# Substitutions in a minibinder against an FAD-binding PCMH-type domain-containing protein

The target is an FAD-binding PCMH-type domain-containing protein from unclassified Acidobacteriota.

Target sequence: MPAIQNPKSVPDLIKLIARHGKKLLLVSGVDPSGDRMPVGKIIIDVTGVLLLNEIDVKKDRITIGTGINLGRLAREAAGENGLLQQAASIIANPLVRNRITFVEALNPDSPYFDITTPLVLLDAKVRLQSTSGKRTLSIRDFLEAVTKGLKKGELPIAVEFSRLPSDARVGFFRVARMGGKGTVSAAARMKLVRTVCVNPEIVVSSLTLVPLRVKGAEKEIAGKPANEFSIKRAGEIAAEEILQLAETDNAYERTLIEITVARTLRSIMEGSIPM

Starting binder sequence: DEGLTDEQAYIILYFEVTESVAAMGVDKSSPQEEKEAKVRAATSQVFAKYGLDLSKGNISDLFAVIYDKVMRDLQ

Predicted structure:
Amino acid sequence: MPAIQNPKSVPDLIKLIARHGKKLLLVSGVDPSGDRMPVGKIIIDVTGVLLLNEIDVKKDRITIGTGINLGRLAREAAGENGLLQQAASIIANPLVRNRITFVEALNPDSPYFDITTPLVLLDAKVRLQSTSGKRTLSIRDFLEAVTKGLKKGELPIAVEFSRLPSDARVGFFRVARMGGKGTVSAAARMKLVRTVCVNPEIVVSSLTLVPLRVKGAEKEIAGKPANEFSIKRAGEIAAEEILQLAETDNAYERTLIEITVARTLRSIMEGSIPM
Amino acid sequence: DEGLTDEQAYIILYFEVTESVAAMGVDKSSPQEEKEAKVRAATSQVFAKYGLDLSKGNISDLFAVIYDKVMRDLQ
């Protein structure tokens, strides 16, 4: 079997996935100068599957093919008000960004999995295709399904979400845990009207696979002045909500959540957007 | 790395930084510039005491977490 496959269509790609299962690695391009390939993996270069490499921007909706790489996501305006551009830039360094597919980042074992935090904030839908057909799942349902194992030969082919209002402010941050044990990340949006927080939404990824809306924190700052006091309160309540759901009182995890939420909200209130 | 959990290591570092800041006379009423300078100095001293290598990304992140937590305590 050749080590590198170059399918030209989604059906051809799905046949390869159904045939080879977990031995596959989906990449965005291969350096013809002889890139070193992972041992024991069959490399599938998805750049030839045009439908997976599209970013379709319509009046009220954005659809992103899962074959696009994180470098393209970081550079292009397909990130809602800069949200996905920020996240892609933060989760993957420039040296590898152009080779990591969006679909690879959607694996729970991926070091790039924090891309799902902003997808939950966007209330995204995931289109999947298998040998038996197509289905569309909410991002939350997709994250549960991918953890249990998708259907044989099944692949997410596109992510779609509604456009954000042009005046919505967005932010994303993450913090690595000591000992190389993953990250805590947060994504948030709100409007600022005369320095007041309007329609805040805050999503945290920390102790569970599925990032969670921290509705208590959102309620606390809705209608409040955008200042350090509101930031501190939101962080404290977000941490309490997550720790209560995870049934732990771990002081380190509490601080990680507090800090990550605070940094995300501060960036929104100061108007700073990394990149 | 002495058989401590991540939480135990965090608690030790946080407590020692907090005590060092208090020993420097910094409290909630202190000027913001003084808080920033002395909390950073205290955090650096404690990390140096334990030989923590800031060139490693996860240790640098831990430094920032402790610093931010102590700064929030002082607000």
């Amino acid at each position: 079997m050749p080590a590198i496959q170059n399918p030209k269509s989604v059906p051809d790609l799905i046949k390869l996935i159904a045939r080879h299962g977990k031995k596959l690695l989906l990449v965005s391009g291969v350096d013809p100068s002889g890139d070193r390939m992972p041992v024991g993996k069959i490399i599938i270069d998805v750049t030839g599957v045009l439908l997976l490499n599209e970013i379709d921007v319509k009046k009220d909706r954005i659809t992103i093919g899962t074959g696009i790489n994180l470098g393209r996501l970081a550079r292009e305006a397909a990130g809602e008000n800069g949200l996905l551009q920020q996240a892609a830039s933060i989760i993957a360094n420039p040296l590898v960004r152009n080779r990591i597919t969006f679909v690879e980042a959607l694996n729970p074992d991926s070091p790039y999995f924090d891309i799902t935090t902003p997808l939950v904030l966007l209330d995204a839908k995931v289109r999947l295709q298998s040998t038996s057909g197509k289905r569309t799942l909410s991002i939350r349902d997709f994250l549960e399904a991918v953890t249990k194992g998708l259907k044989k030969g099944e692949l997410p082919i596109a992510v779609e979400f509604s456009r954000l209002p042009s005046d919505a402010r967005v932010g994303f941050f993450r913090v690595a845990r000591m000992g190389g044990k993953g990250t805590v990340s947060a994504a948030a949006r709100m409007k600022l009207v005369r320095t007041v927080c309007v329609n805040p939404e805050i999503v945290v990824s920390s102790l569970t696979l599925v990032p969670l809306r921290v509705k208590g924190a959102e309620k606390e700052i809705a209608g409040k002045p955008a200042n350090e006091f509101s930031i501190k309160r939101a962080g404290e309540i977000a941490a309490e909500e997550i720790l209560q759901l995870a049934e732990t009182d771990n002081a380190y995890e509490r601080t990680l959540i507090e800090i990550t939420v605070a940094r995300t909200l501060r960036s929104i209130m100061e108007g700073s957007i990394p990149m | 790395d002495e058989g401590l959990t991540d939480e135990q290591a965090y608690i030790i570092l946080y407590f020692e930084v907090t005590e060092s800041v208090a020993a420097m006379g910094v409290d909630k009423s202190s000027p913001q510039e003084e808080k920033e300078a002395k909390v950073r100095a205290a955090t650096s001293q404690v990390f140096a005491k334990y030989g923590l290598d800031l060139s490693k990304g996860n240790i640098s992140d831990l430094f920032a977490v402790i610093y931010d937590k102590v700064m929030r305590d002082l607000q």

All structures here are computed, so every effect on binding is a prediction rather than a measurement.

## Round 1: Lys69Leu

Of the Lys69Leu variant and the reference (the best design so far, here the starting one), the better predicted binder is the reference. Lys69, on binder helix 3, rests against target Thr255. With leucine, the binder cannot be placed reliably, so its new contacts are unknown. A positive charge may suit this spot, since the target's acidic Glu258 lies nearby.

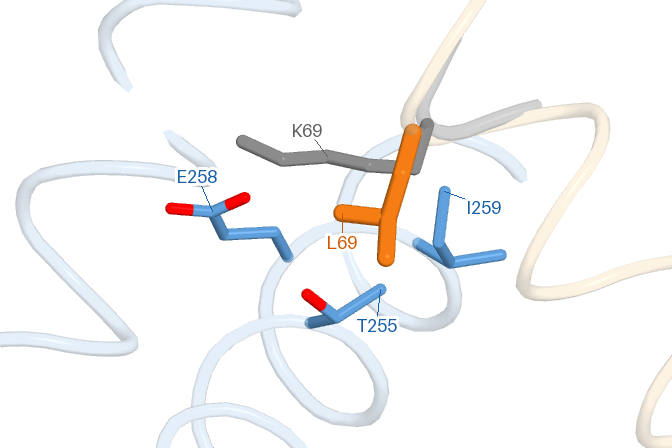
Lys69Leu laid onto the reference pose, with the old side chain in gray, the new one in orange, and target Thr255, Glu258 and Ile259 in blue. The close-ups each come from a single predicted structure, whose polar contacts are dashed; the text goes by what most predictions agree on, which may be fewer bonds.

## Round 2: Glu7Ser

Against the target, the Glu7Ser variant is predicted to perform worse than the reference. Glu7, on binder helix 1, lies against target Asn250 and hydrogen-bonds to the backbone of target Ala251. The variant has no dependable pose, but serine is plausibly too short to reach that backbone. Glu7 stays.

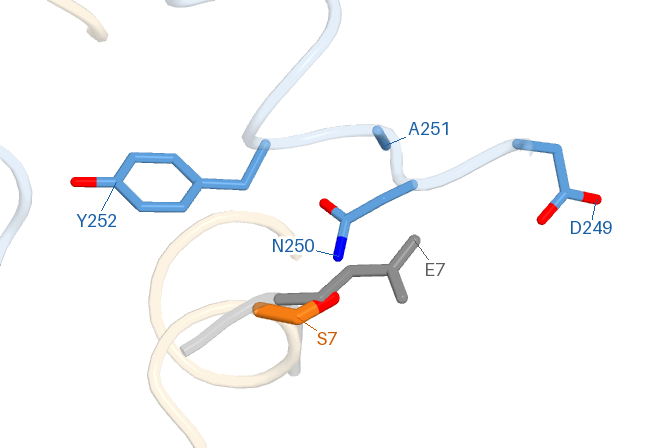
Glu7Ser overlaid on the reference pose beside target Asn250, Ala251 and Tyr252.

## Round 3: Leu62Asn

In the Leu62Asn variant, modelled binding is far stronger than in the reference. Leu62, on binder helix 3, simply leans on target Met178. Asparagine keeps that contact, hydrogen-bonds to the backbone of target Ala176, and both touches and hydrogen-bonds to target Tyr252. Its amide can donate and accept hydrogen bonds, so it probably satisfies polar groups that the similarly sized leucine cannot.

Elsewhere, binder Leu13 meets target Met178, and binder Asn58 bonds to that residue's backbone. Binder Asp6 trades a salt bridge with target Lys181 for a hydrogen bond to the backbone of target Gly179. This variant becomes the reference.

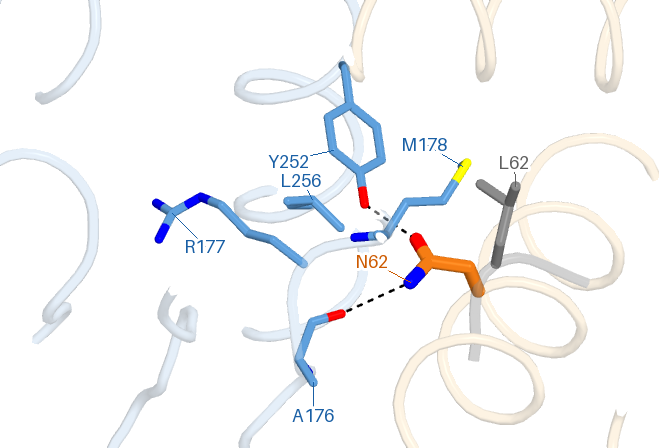
Leu62Asn among target Ala176, Met178 and Tyr252.

## Round 4: Ala64Ile

Carrying Ala64Ile, the binder is improved in predicted binding relative to the reference. Ala64, on binder helix 3, hydrogen-bonds through its backbone to target Arg263, whereas isoleucine nestles against that arginine. Arginine has a hydrocarbon stretch below its charged tip, and the larger nonpolar side chain may help by covering it. Ala64Ile is carried forward.

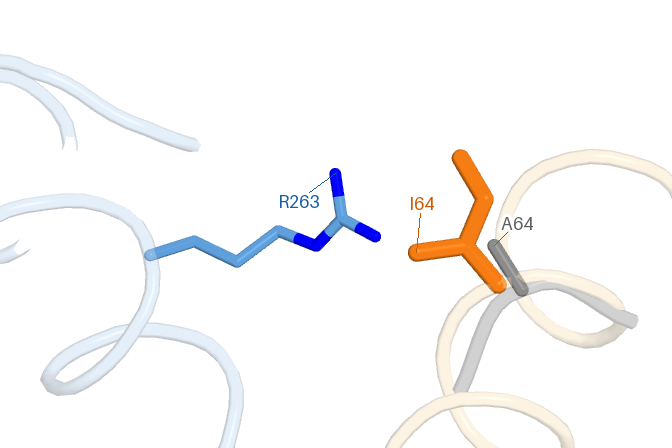
Ala64Ile next to target Arg263.

## Round 5: Glu7Phe

For binding to the target, Glu7Phe is predicted to be very harmful. In the current reference, binder Glu7 touches target Asn250 and Tyr252 and bonds to the Ala251 backbone. Phenylalanine lies against target Asn250 and Ala251 but cannot make the hydrogen bond, and binder Tyr10 loses its own contact with Ala251. Nonpolar bulk appears to be a poor replacement for a polar anchor, and Glu7 remains.

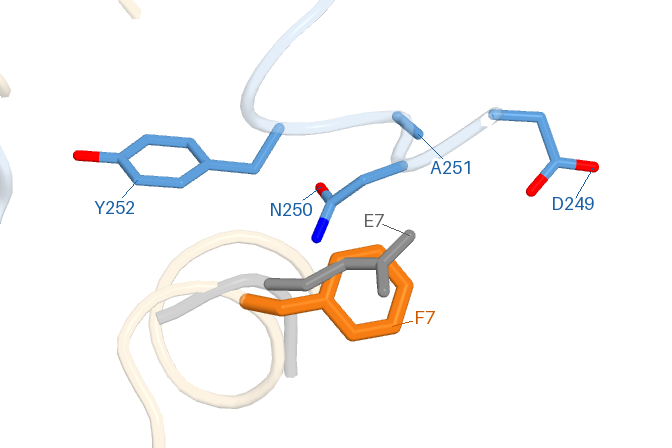
Glu7Phe facing target Asn250, Ala251 and Tyr252.

## Round 6: Glu7Arg

Computed binding strength for the Glu7Arg variant is far lower than for the reference. No trustworthy arrangement of the complex emerges, so any explanation rests on chemistry. Target Ala251 sits at the start of a helix, where exposed backbone NH groups tend to favor a negatively charged acceptor. Glutamate fits that description, while arginine is a positive donor. The reference stands.

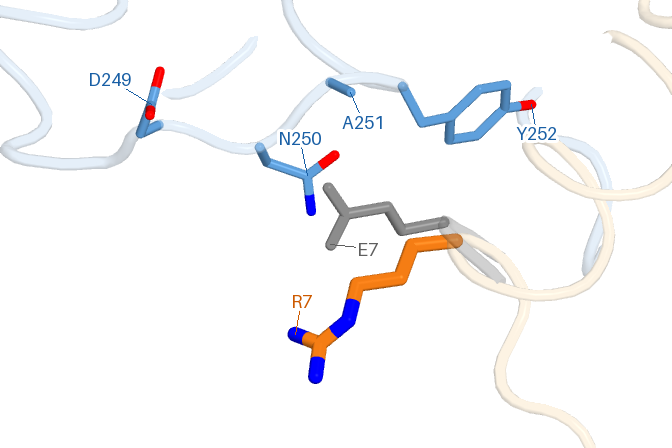
Glu7Arg superimposed on the reference pose near target Asp249, Asn250 and Ala251.

## Round 7: Asn62Phe/Lys69Met

Between the reference and the Asn62Phe/Lys69Met variant, the reference is expected to bind better. Binder Phe62 touches target Met178 and Tyr252 but gives up the hydrogen bonds to Ala176 and Tyr252. Binder Met69 keeps the contact with target Thr255 and adds Ile259.

Binder Glu7 and Arg72 gain contacts with target Ala251 and Lys232, respectively, while binder Leu13 parts from target Met178 and binder Val65 from target Val175 and Ile259. The missing hydrogen bonds are a plausible cost, but the two substitutions cannot be judged separately here. Neither is kept.

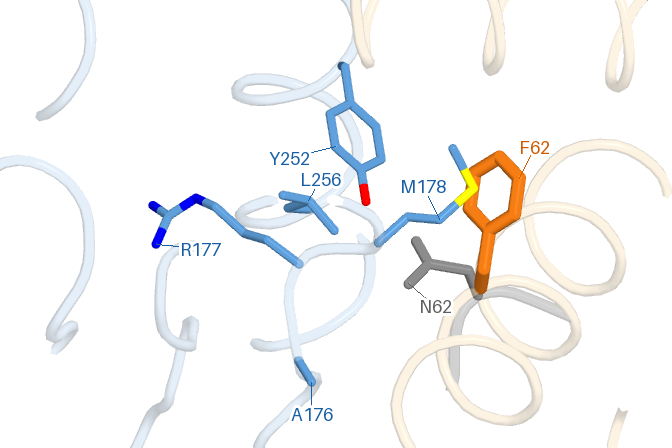
Asn62Phe with target Ala176, Met178 and Tyr252.

## Round 8: Glu7Asp

The Glu7Asp variant performs worse than the reference in the predictions. Aspartate preserves the charge but is one methylene shorter. It hydrogen-bonds to target Asn250 instead of the Ala251 backbone and no longer rests against target Tyr252. This suggests that reach matters as well as charge, and the binder retains glutamate.

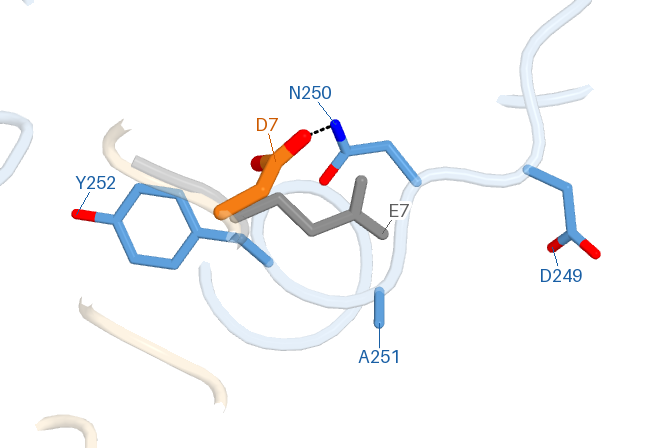
Glu7Asp alongside target Asn250, Ala251 and Tyr252.

## Round 9: Gly57Lys

With Gly57Lys, the predicted hold on the target is far weaker than in the reference. Gly57, on binder helix 3, has no persistent contact with the target, and the variant's placement is uncertain, so contacts do not explain the result. Glycine may permit a backbone shape that lysine disfavors, or the new charge may repel nearby target Arg174. Gly57 is retained.

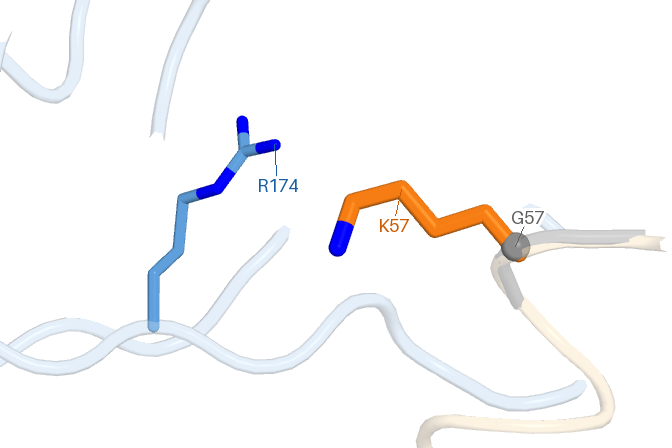
Gly57Lys laid onto the reference pose near target Arg174.

## Round 10: Asp6Thr

Carrying Asp6Thr, the binder is impaired in modelled binding relative to the reference. On binder helix 1, threonine still sits against target Met178 and Tyr252, but aspartate's hydrogen bond to the target Gly179 backbone disappears. Binder Glu7 gains a contact with target Ala251, apparently too little to offset the lost bond or charge. The substitution is dropped.

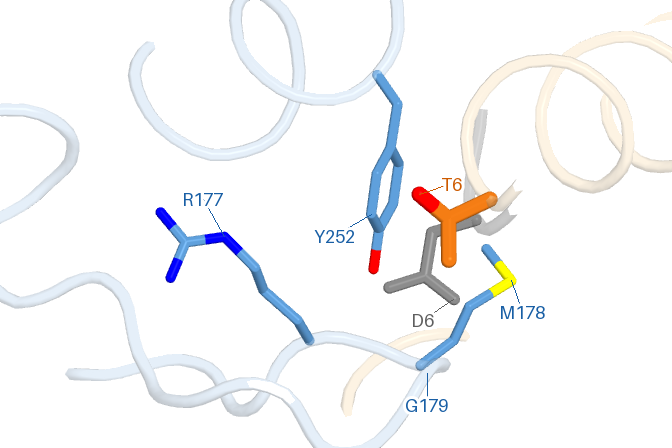
Asp6Thr beside target Met178, Gly179 and Tyr252.

## Round 11: Glu7Leu/Asn58Ser

For predicted binding, Glu7Leu/Asn58Ser is harmful. Binder Leu7 contacts target Asn250, Ala251 and Tyr252 without glutamate's hydrogen bond. On binder helix 3, Asn58 bonds to the target Met178 backbone and touches Gly180, whereas serine only grazes target Ala176, Arg177 and Met178. Each substitution removes a bond to the target backbone, so either or both could be responsible. Both are set aside.

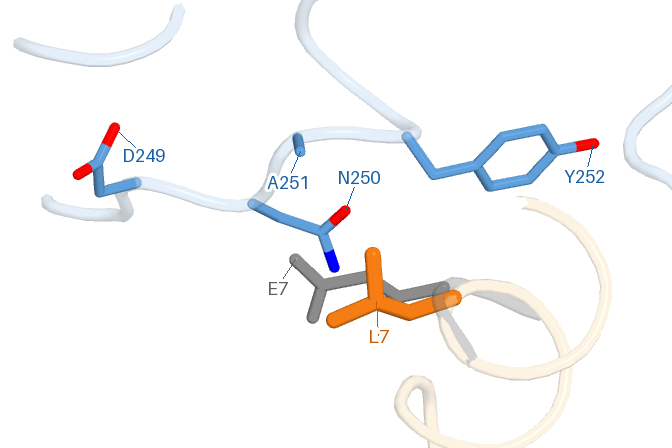
Glu7Leu against target Asn250, Ala251 and Tyr252.

## Round 12: Glu7Ala

Binding strength for the Glu7Ala variant is computed to be far lower than for the reference. Alanine's methyl group merely brushes target Asn250 and Tyr252 and cannot bond to the Ala251 backbone. Since alanine is unlikely to crowd anything, the drop suggests that glutamate makes a real contribution of its own. The reference is unchanged.

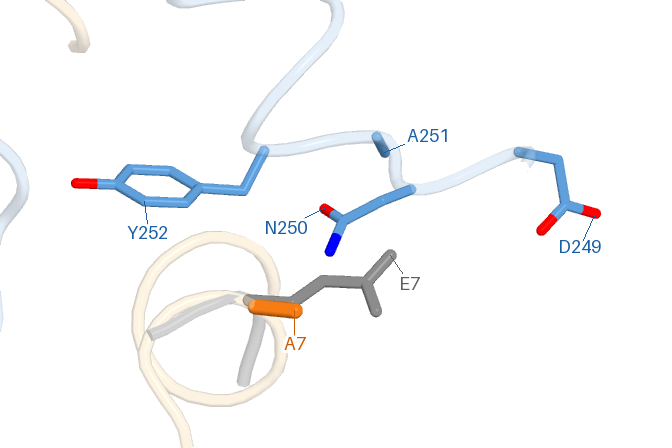
Glu7Ala with target Asn250, Ala251 and Tyr252.

## Round 13: Val65Trp

Of the reference and the Val65Trp variant, the reference is by far the better predicted binder. Val65, on binder helix 3, fits against a hydrophobic patch formed by target Val175, Leu256 and Ile259. The variant yields no reliable bound structure. Tryptophan is also hydrophobic, but its fused rings are probably too large for the space, and valine stays.

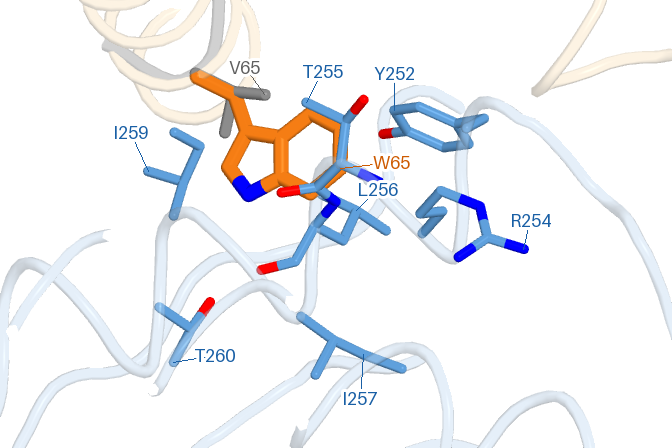
Val65Trp overlaid on the reference pose among target Thr255, Leu256 and Ile259.

## Round 14: Phe15Lys/Arg72Ser

Against the target, the Phe15Lys/Arg72Ser variant is predicted to perform better than the reference. Position 15, on binder helix 1, makes no lasting target contact with either side chain. On binder helix 3, Arg72 forms salt bridges with target Glu236 and Glu258, while Ser72 instead uses its backbone to hydrogen-bond to target Lys232. Binder Lys69 now forms a salt bridge with Glu258, and binder Ile64 loses contact with target Arg263.

Removing the arginine may free Glu258 for Lys69, while Lys15 may act indirectly through the binder's surface or fold. Neither substitution is tested alone, so the credit belongs to the pair, and both enter the reference.

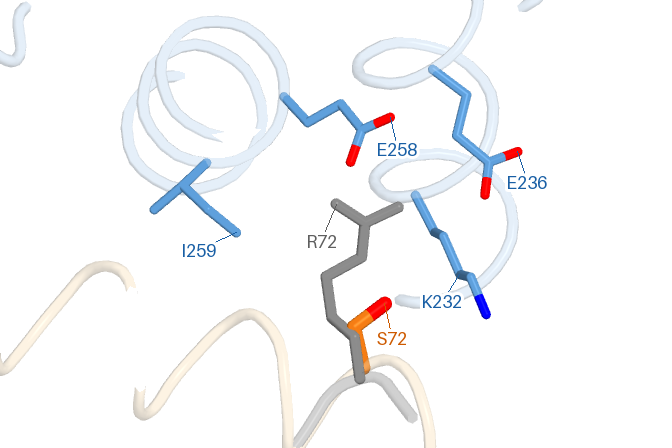
Arg72Ser near target Lys232, Glu236 and Glu258.

## Round 15: Tyr10Ile

In the Tyr10Ile variant, binding is expected to be far weaker than in the reference. Tyr10, on binder helix 1, spans target Ala251, Tyr252 and Thr255 and hydrogen-bonds to Thr255. Isoleucine holds on to Tyr252 alone. Binder Leu52 and Ile59 gain contacts with target Met178, but binder Val65 leaves target Ile259, and binder Lys69 loses its salt bridge. Tyrosine's ring and hydroxyl may therefore help seat the whole binder. Tyr10 is kept.

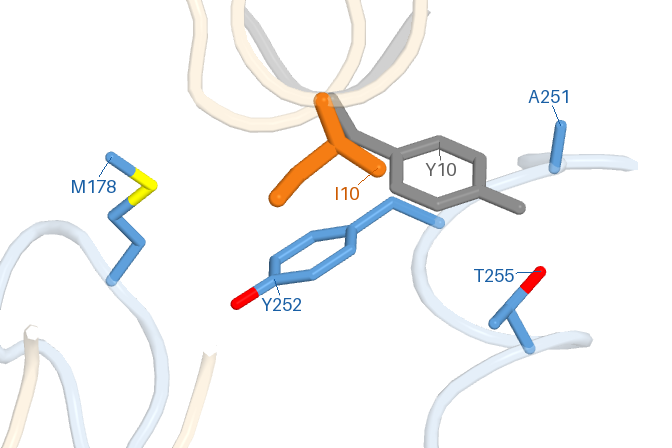
Tyr10Ile with target Ala251, Tyr252 and Thr255.

## The best design

The best design carries Phe15Lys/Leu62Asn/Ala64Ile/Arg72Ser. It is predicted to bind far better than the starting design, and its interface is modelled with confidence.

Final binder sequence: DEGLTDEQAYIILYKEVTESVAAMGVDKSSPQEEKEAKVRAATSQVFAKYGLDLSKGNISDNFIVIYDKVMSDLQ

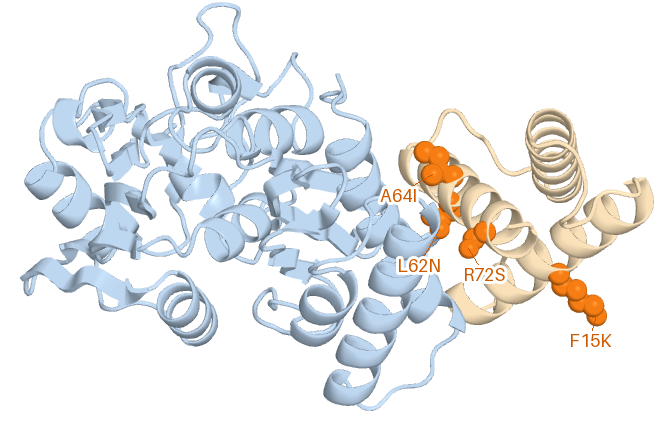
The whole final complex, with the target in pale blue, the binder in pale orange, and side chains that differ from the start as orange spheres.

## What this target wants from a binder

The predictions favor polar side chains that reach the target's backbone: binder Asp6 to target Gly179, Glu7 to Ala251, and Asn62 to Ala176. Position 62 benefits greatly from an amide that also bonds to target Tyr252, and position 7 prefers glutamate to every alternative tried. Binder Asn58 and Asp61 make similar backbone bonds, though their individual value is untested.

Close fit matters too. The models favor tyrosine at binder position 10, against target Ala251, Tyr252 and Thr255, and a compact hydrophobic residue at 65, against target Val175, Leu256 and Ile259. Further along, binder Asp68 and Lys69 complement the charges of target Arg263 and Glu258. Binder Ile64 helps when introduced, although its contact does not persist, and Lys15 and Ser72 are supported only together.

The predictions argue against shortening Glu7, reversing its charge or making it nonpolar. They also disfavor threonine at binder position 6, isoleucine at 10, lysine at 57, tryptophan at 65 and leucine at 69. Across this site, they favor keeping a well-placed hydrogen bond over exchanging it for nonpolar contact.